Q: The target is a DUF2004 domain-containing protein: MDISAVIGEELLAVEFVQDFLQLRFSTPLFILYDWPHVLHTDYSVAYGEPDYRNALCALIGETVSEASLEEGAALTIEFSNGVVLGLSLREEDVDSPVSGSYSETGDPTDAEEF

The starting design is a 71-residue minibinder: SENVKVTLYNLMQHAMKEVAKKIKNPNRITVKREGDIVRVIFDAVEDGIPKTITLIFHLDENGELTLIAEQ

Here is the predicted structure of the unmutated complex.
């Protein structure tokens, strides 16, 4: 899936909706049913750790420098400060046929599932 | 706390404490930035009644957040 439209976009909002996460950029939107890791150079913060929600919110205002979505492998979003959001899409790591959706326009009715 | 500055790195814990008396189990929490304004929006349904509380913070040039309104 081509998510290159998110490159150069600013993360504007993080939404914690019961059992899923939404990442709102200037225009693009991700809806994630699994929780990405917040990856720093020497450590990571995983869902369930005390600082997880803060680690996500600290990215608000940061700009995407690189992004890729390889179906069956990973969603990766790298910010200009060097922090990476990583979500495994490997069959052994997912619990359902859909891990999330991506909308290039920010409208969830235009979203493509992955 | 007067000893802890509020920033994006600790905002969630501060915001949760601020609303704890009014909302016990939020089903949606949104942190959104527009320029120098950061909103933390709590949505809940308690006893069948929808509730929304919005905390409005100003983000200064040093990255510090100050609560300026609650709606």
């Amino acid at each position: 899936m081509d998510i290159s439209a998110v490159i150069g976009e600013e993360l504007l909002a993080v939404e914690f909706v019961q059992d899923f996460l939404q990442l709102r950029f200037s225009t693009p939107l991700f809806i994630l049913y699994d929780w990405p890791h917040v990856l720093h150079t020497d450590y990571s913060v995983a869902y369930g750790e005390p600082d997880y929600r803060n680690a996500l919110c600290a990215l608000i205002g940061e700009t995407v420098s690189e992004a890729s979505l390889e179906e069956g492998a990973a969603l990766t979003i790298e910010f200009s400060n060097g922090v990476v959001l990583g979500l495994s899409l490997r069959e052994e790591d997912v619990d359902s046929p859909v891990s999330g959706s991506y909308s290039e326009t920010g409208d969830p009715t235009d979203a493509e599932e992955f | 706390s007067e000893n802890v500055k509020v920033t994006l790195y600790n905002l969630m814990q501060h915001a949760m404490k601020e609303v704890a008396k009014k909302i016990k189990n939020p089903n949606r929490i949104t942190v959104k930035r527009e320029g120098d304004i950061v909103r933390v929006i709590f949505d809940a349904v308690e006893d069948g009644i929808p509730k929304t509380i919005t905390l409005i913070f100003h983000l200064d040039e040093n990255g510090e957040l100050t609560l300026i309104a609650e709606q």

How does it sit on the target?

A: The structures and changes in binding described here are all predictions, not measurements. The binder's first strand pairs with a target strand: binder Asn27, Ile29, Val31 and Arg33 make backbone hydrogen bonds with target Gln18, Phe16, Val14 and Leu12, respectively. Binder Arg28 forms a salt bridge with target Glu15. From the binder's first helix, Met12 rests against target Phe16 and Arg53 and makes a backbone hydrogen bond to Asn54.

Q: What does the substitution T30H do?

A: It underperforms the start by a wide margin in silico. Binder Thr30, in the pairing strand, lies against target Glu15, and with histidine there the binder has no reliable placement. The ring may be harder to accommodate than threonine, which is small and suits strands.

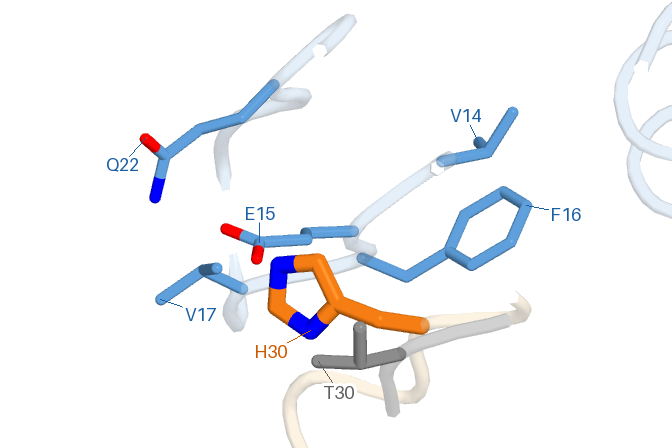
T30H laid onto the earlier pose, with the old side chain gray, the new one orange and target residues, including Val14, Glu15 and Phe16, blue. Only one of the repeated predictions is pictured each time, with dashes for its possible hydrogen bonds; the description keeps to bonds found in a majority of the models.

Q: And Y9L/V31L?

A: The pair is less likely to bind than the start, by the model. Binder loop residue 9 gives up its packing against target Ala58, while strand residue 31 keeps target Cys57 and Ile60 and also reaches Phe16. Either substitution could be responsible.

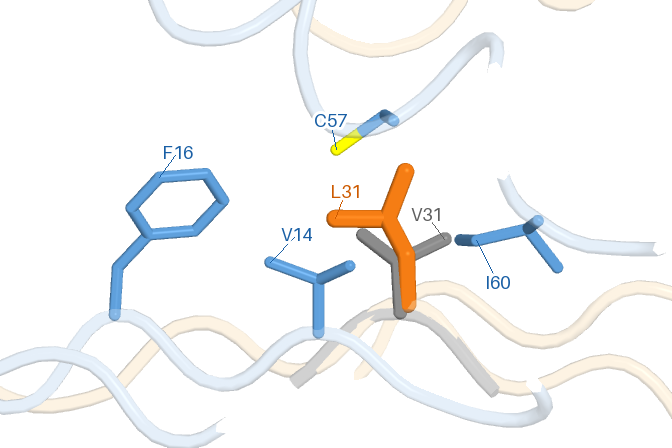
V31L with target Val14, Phe16, Cys57 and Ile60.

Q: How does R33K fare?

A: It outperforms the start in silico and becomes the current lead. Like arginine, binder Lys33 bonds to the backbone of target Leu12 and leans on Ile60. It adds a salt bridge to target Glu10, which may help in this setting.

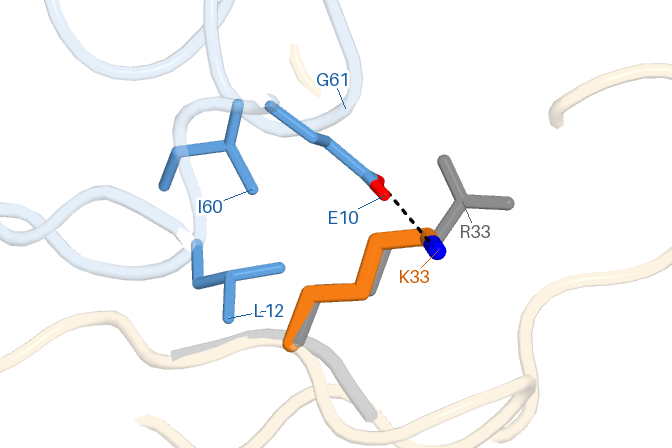
R33K with target Glu10, Leu12, Ile60 and Gly61.

Q: What happens when that design takes L11H?

A: By the model, binding becomes far less likely. Leu11, in the binder's helix, only grazes target Asn54, and histidine finds no lasting contact. Neighbouring Met12, however, loses its hold on target Phe16, Arg53 and Asn54, suggesting that Leu11 helps position the helix.

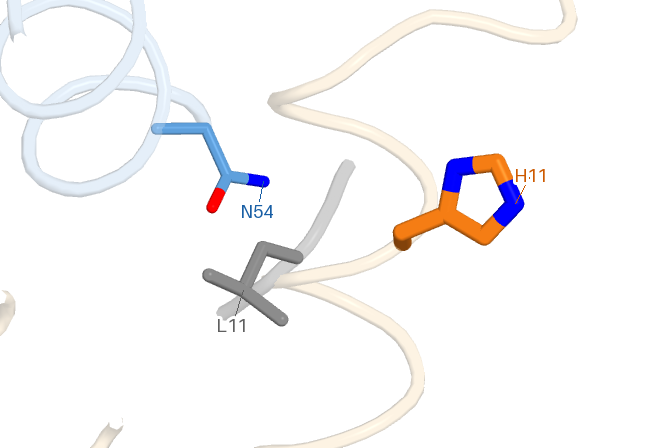
L11H beside target Asn54.

Q: What about Y9G?

A: This variant is more likely to bind, by the model, and is carried forward with Lys33. The contacts do not explain why: binder Gly9 merely brushes target Asn54 and Ala58, where tyrosine packed against Ala58, and binder Asn27 loses its backbone bond to target Gln18. Glycine may let the loop turn more easily.

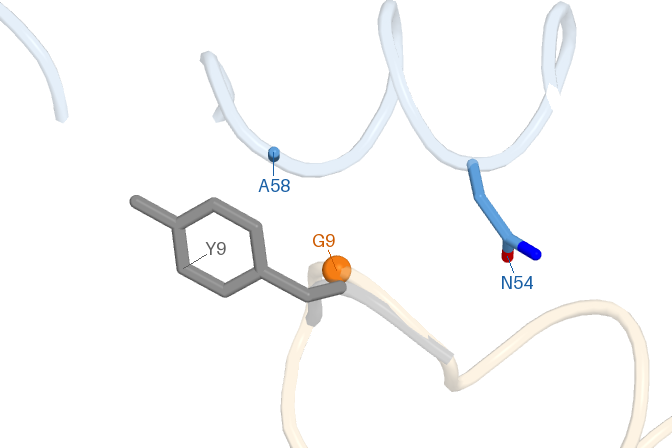
Y9G with target Asn54 and Ala58.

Q: How does G9S/R28V compare?

A: It greatly underperforms the current lead in silico. Binder Ser9 touches as lightly as glycine, but Val28 loses arginine's salt bridge to target Glu15 and its packing on Glu15 and Val17. The binder shifts, taking Leu8 off target Ile60 and Met12 off target Phe16. The lost charge is a plausible cause, though this trial does not isolate it.

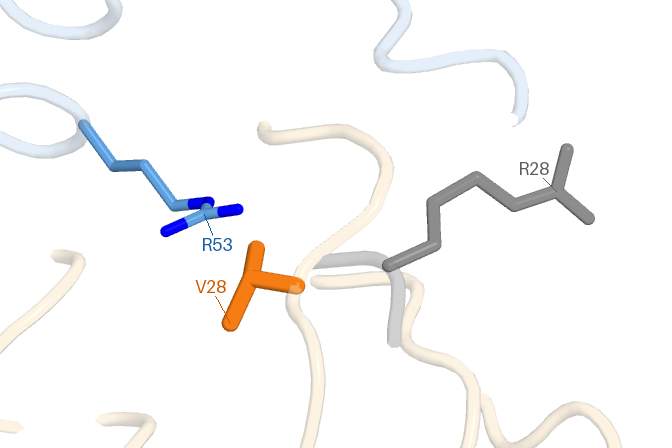
R28V with target Arg53, the old binder laid onto the new pose.

Q: What comes of L8W?

A: The model makes it much less likely to bind. Leu8, in a binder loop, sits against target Ile60. Tryptophan also reaches Cys57 and Ala58, but the binder moves, perhaps to make room for the ring. Touching more of the target need not mean fitting it better.

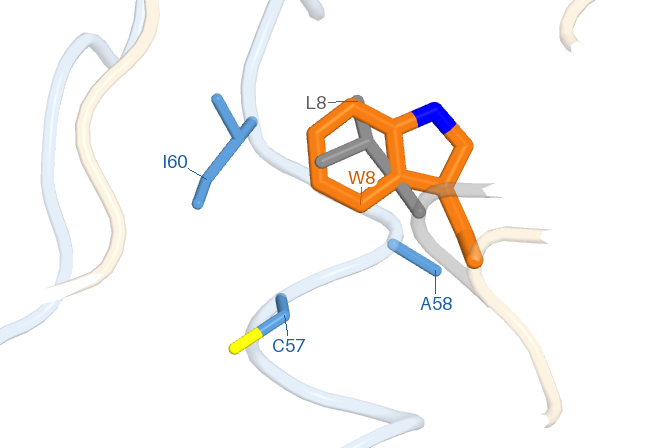
L8W with target Cys57, Ala58 and Ile60.

Q: And I29V/K33F?

A: In silico it underperforms severely, and no dependable bound arrangement emerges. In the current lead, binder Ile29 packs against target Phe16 and binder Lys33 pairs with target Glu10. Valine offers less hydrophobic surface and phenylalanine has no charge, so either or both could matter.

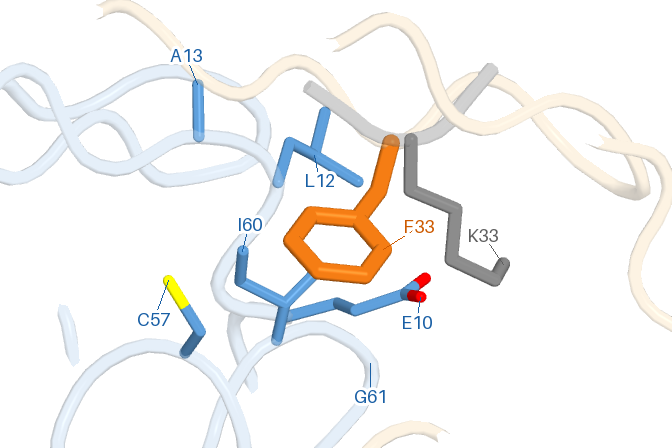
K33F laid onto the earlier pose, near target Glu10, Leu12 and Ile60.

Q: What does R28K change?

A: It is about as likely to bind, by the model, so Arg28 stays. Lysine preserves the salt bridge to target Glu15 and the packing on Glu15 and Val17, while binder Asn27 regains its backbone bond to target Gln18. Either long, positive side chain seems to serve.

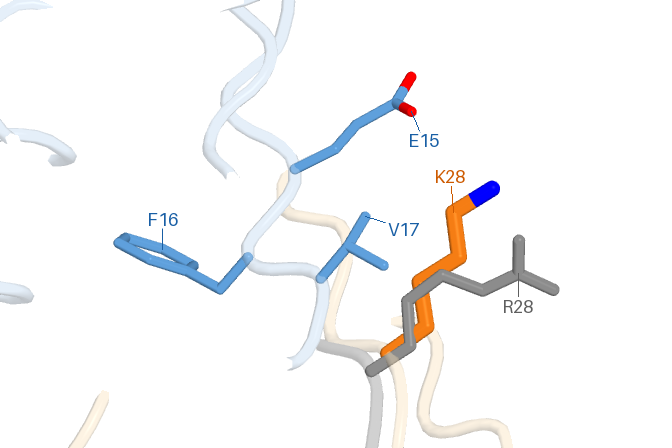
R28K with target Glu15, Phe16 and Val17.

Q: How about M12F/Q13D?

A: Together they outperform the current lead in silico, and both are kept. In the binder's helix, Phe12 retains methionine's contacts and adds packing on target Asn54 and Cys57. Binder Asp13 packs against and hydrogen-bonds to Asn54, which glutamine scarcely reached, and binder Asn27 re-engages target Gln18. Fuller packing and the new bonds may outweigh the repulsion between Asp13 and nearby target Asp51, but neither substitution can be credited alone.

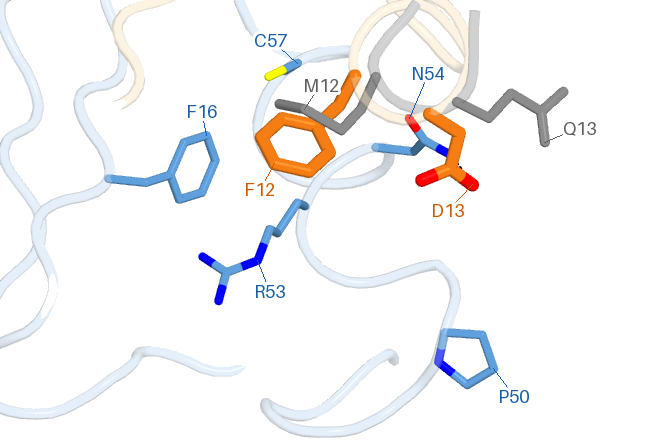
M12F/Q13D with target Phe16, Pro50, Arg53, Asn54 and Cys57.

Q: What does L11F do on that background?

A: It leaves the design far less likely to bind, by the model. Unlike the lightly touching leucine, binder Phe11 makes a backbone hydrogen bond to target Asn54 and meets Cys57. Meanwhile binder Phe12 loses its packing on Asn54, and Asp13 its hydrogen bonds to it. As with histidine, the cost appears to fall on the neighbours.

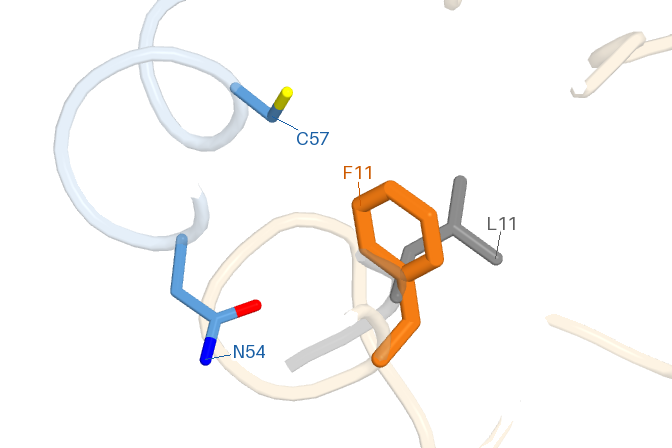
L11F with target Asn54 and Cys57.

Q: And T30H, this time on the current lead?

A: It underperforms in silico again, though less steeply. Binder His30 lies against target Glu15 as threonine does, but binder Phe12 comes away from target Cys57. The larger side chain may alter how the rest of the binder settles.

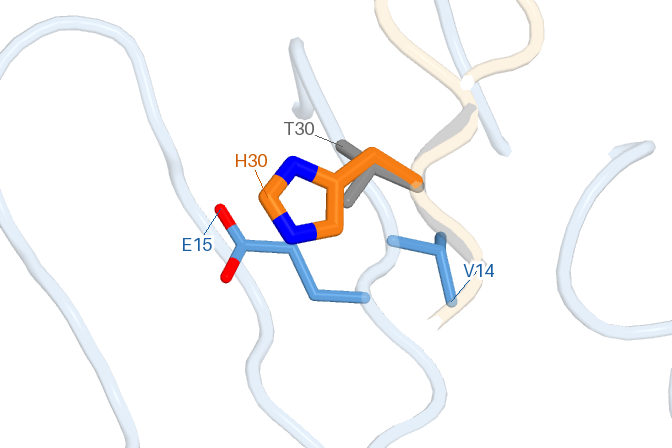
T30H with target Val14 and Glu15.

Q: Where does K32M land?

A: It performs about level with the current lead in silico and is not kept. Both side chains at this binder strand position rest on target Ala13, so the charge seems dispensable. Binder Asn27 stops packing against target Gln18, at no evident cost.

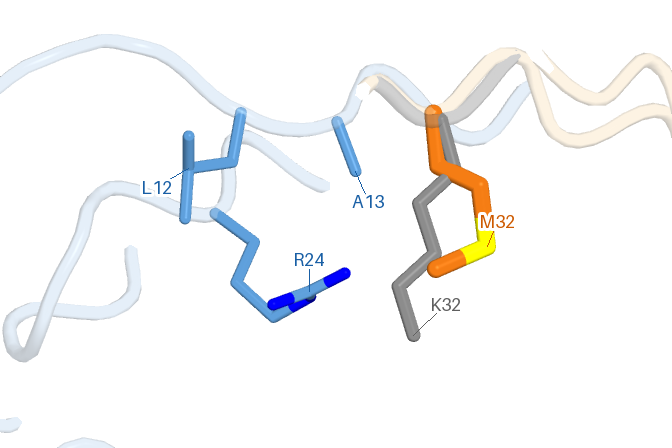
K32M with target Leu12, Ala13 and Arg24.

Q: What about N10H?

A: The modelled likelihood of binding is essentially unchanged, and Asn10 remains. This binder loop position only skims target Asn54 with either residue, which probably leaves little to gain or lose.

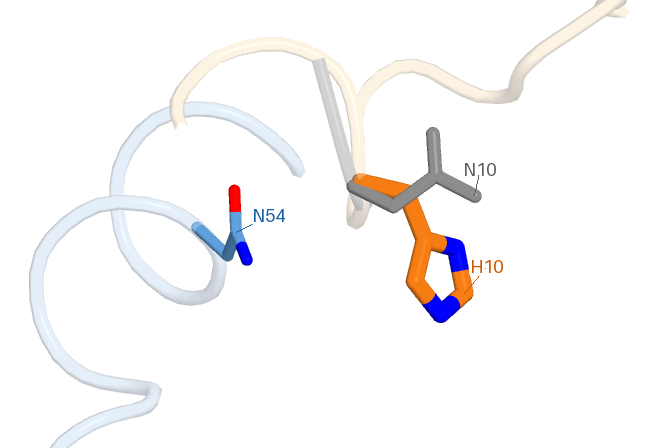
N10H beside target Asn54.

Q: How does L8F/I29M do?

A: This pair underperforms the current lead in silico. Binder residue 8 still meets target Ile60, and residue 29 keeps its backbone bond and packing with target Phe16. Yet binder Phe12 no longer packs against target Asn54 and Cys57, so one or both new shapes may displace the helix.

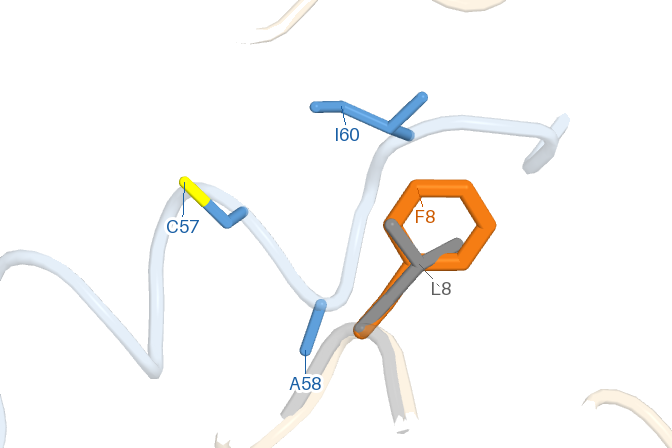
L8F with target Cys57, Ala58 and Ile60.

Q: What follows from G9A/I29N?

A: Binding is less likely, by the model. Binder Ala9 stays as marginal as glycine, and Asn29 keeps isoleucine's contacts with target Phe16, but binder Phe12 again loses packing on target Asn54 and Cys57. A polar amide may suit Phe16 poorly, or alanine may restrict the loop. The trial cannot separate them.

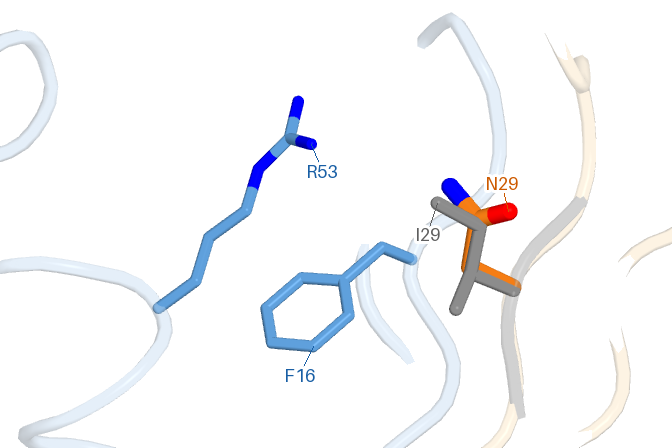
I29N with target Phe16 and Arg53.

Q: And K33R?

A: It roughly matches the current lead in silico, so Lys33 stays. Binder Arg33 keeps target Leu12 and Ile60 but loses the Glu10 salt bridge and the contact with Gly61. Lysine's earlier advantage therefore seems to depend on the rest of the design.

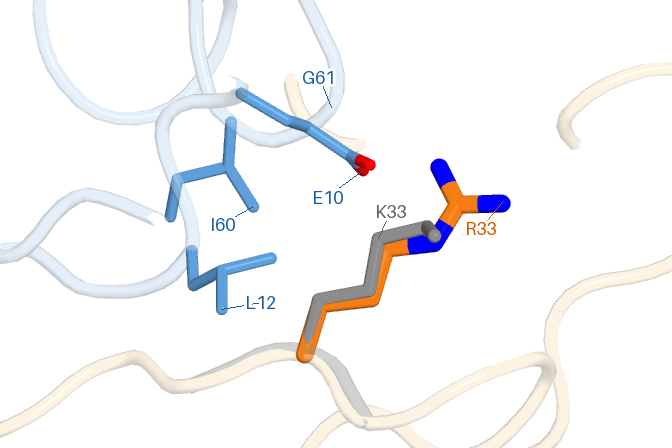
K33R with target Glu10, Leu12, Ile60 and Gly61.

Q: Which design comes out best overall?

A: The one carrying Y9G/M12F/Q13D/R33K, which far outperforms the start in silico and has a confidently predicted interface: SENVKVTLGNLFDHAMKEVAKKIKNPNRITVKKEGDIVRVIFDAVEDGIPKTITLIFHLDENGELTLIAEQ

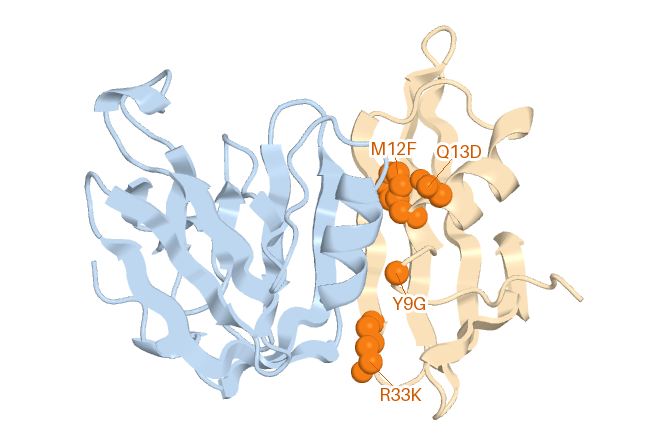
The whole final complex, with the target pale blue, the binder pale orange and side chains that differ from the start as orange spheres.

Q: So what does this target want from a binder?

A: The predictions favor a binder strand, residues 27 to 33, paired along target Leu12 to Gln18. On it they favor a long, positive residue at 28 for target Glu15, threonine over histidine at 30, and hydrophobic Ile29 and Val31 against target Phe16, Cys57 and Ile60, although those two are only varied alongside other substitutions. Lysine at 33 reaches target Glu10, but arginine does about as well in the best design, and position 32 accepts lysine or methionine.

Beside the strand, they favor binder Phe12 and Asp13 together, with the aromatic ring against target Phe16, Arg53 and Cys57 and both residues engaging Asn54. Binder Leu8 covers target Ile60, while Gly9 and Leu11 seem to support the fit indirectly.

They argue against tryptophan at binder position 8, histidine or phenylalanine at 11, and the paired substitutions that remove the positive charge at 28 or 33. In these models, a new contact is a poor trade when the binder shifts or its helix loosens from target Asn54.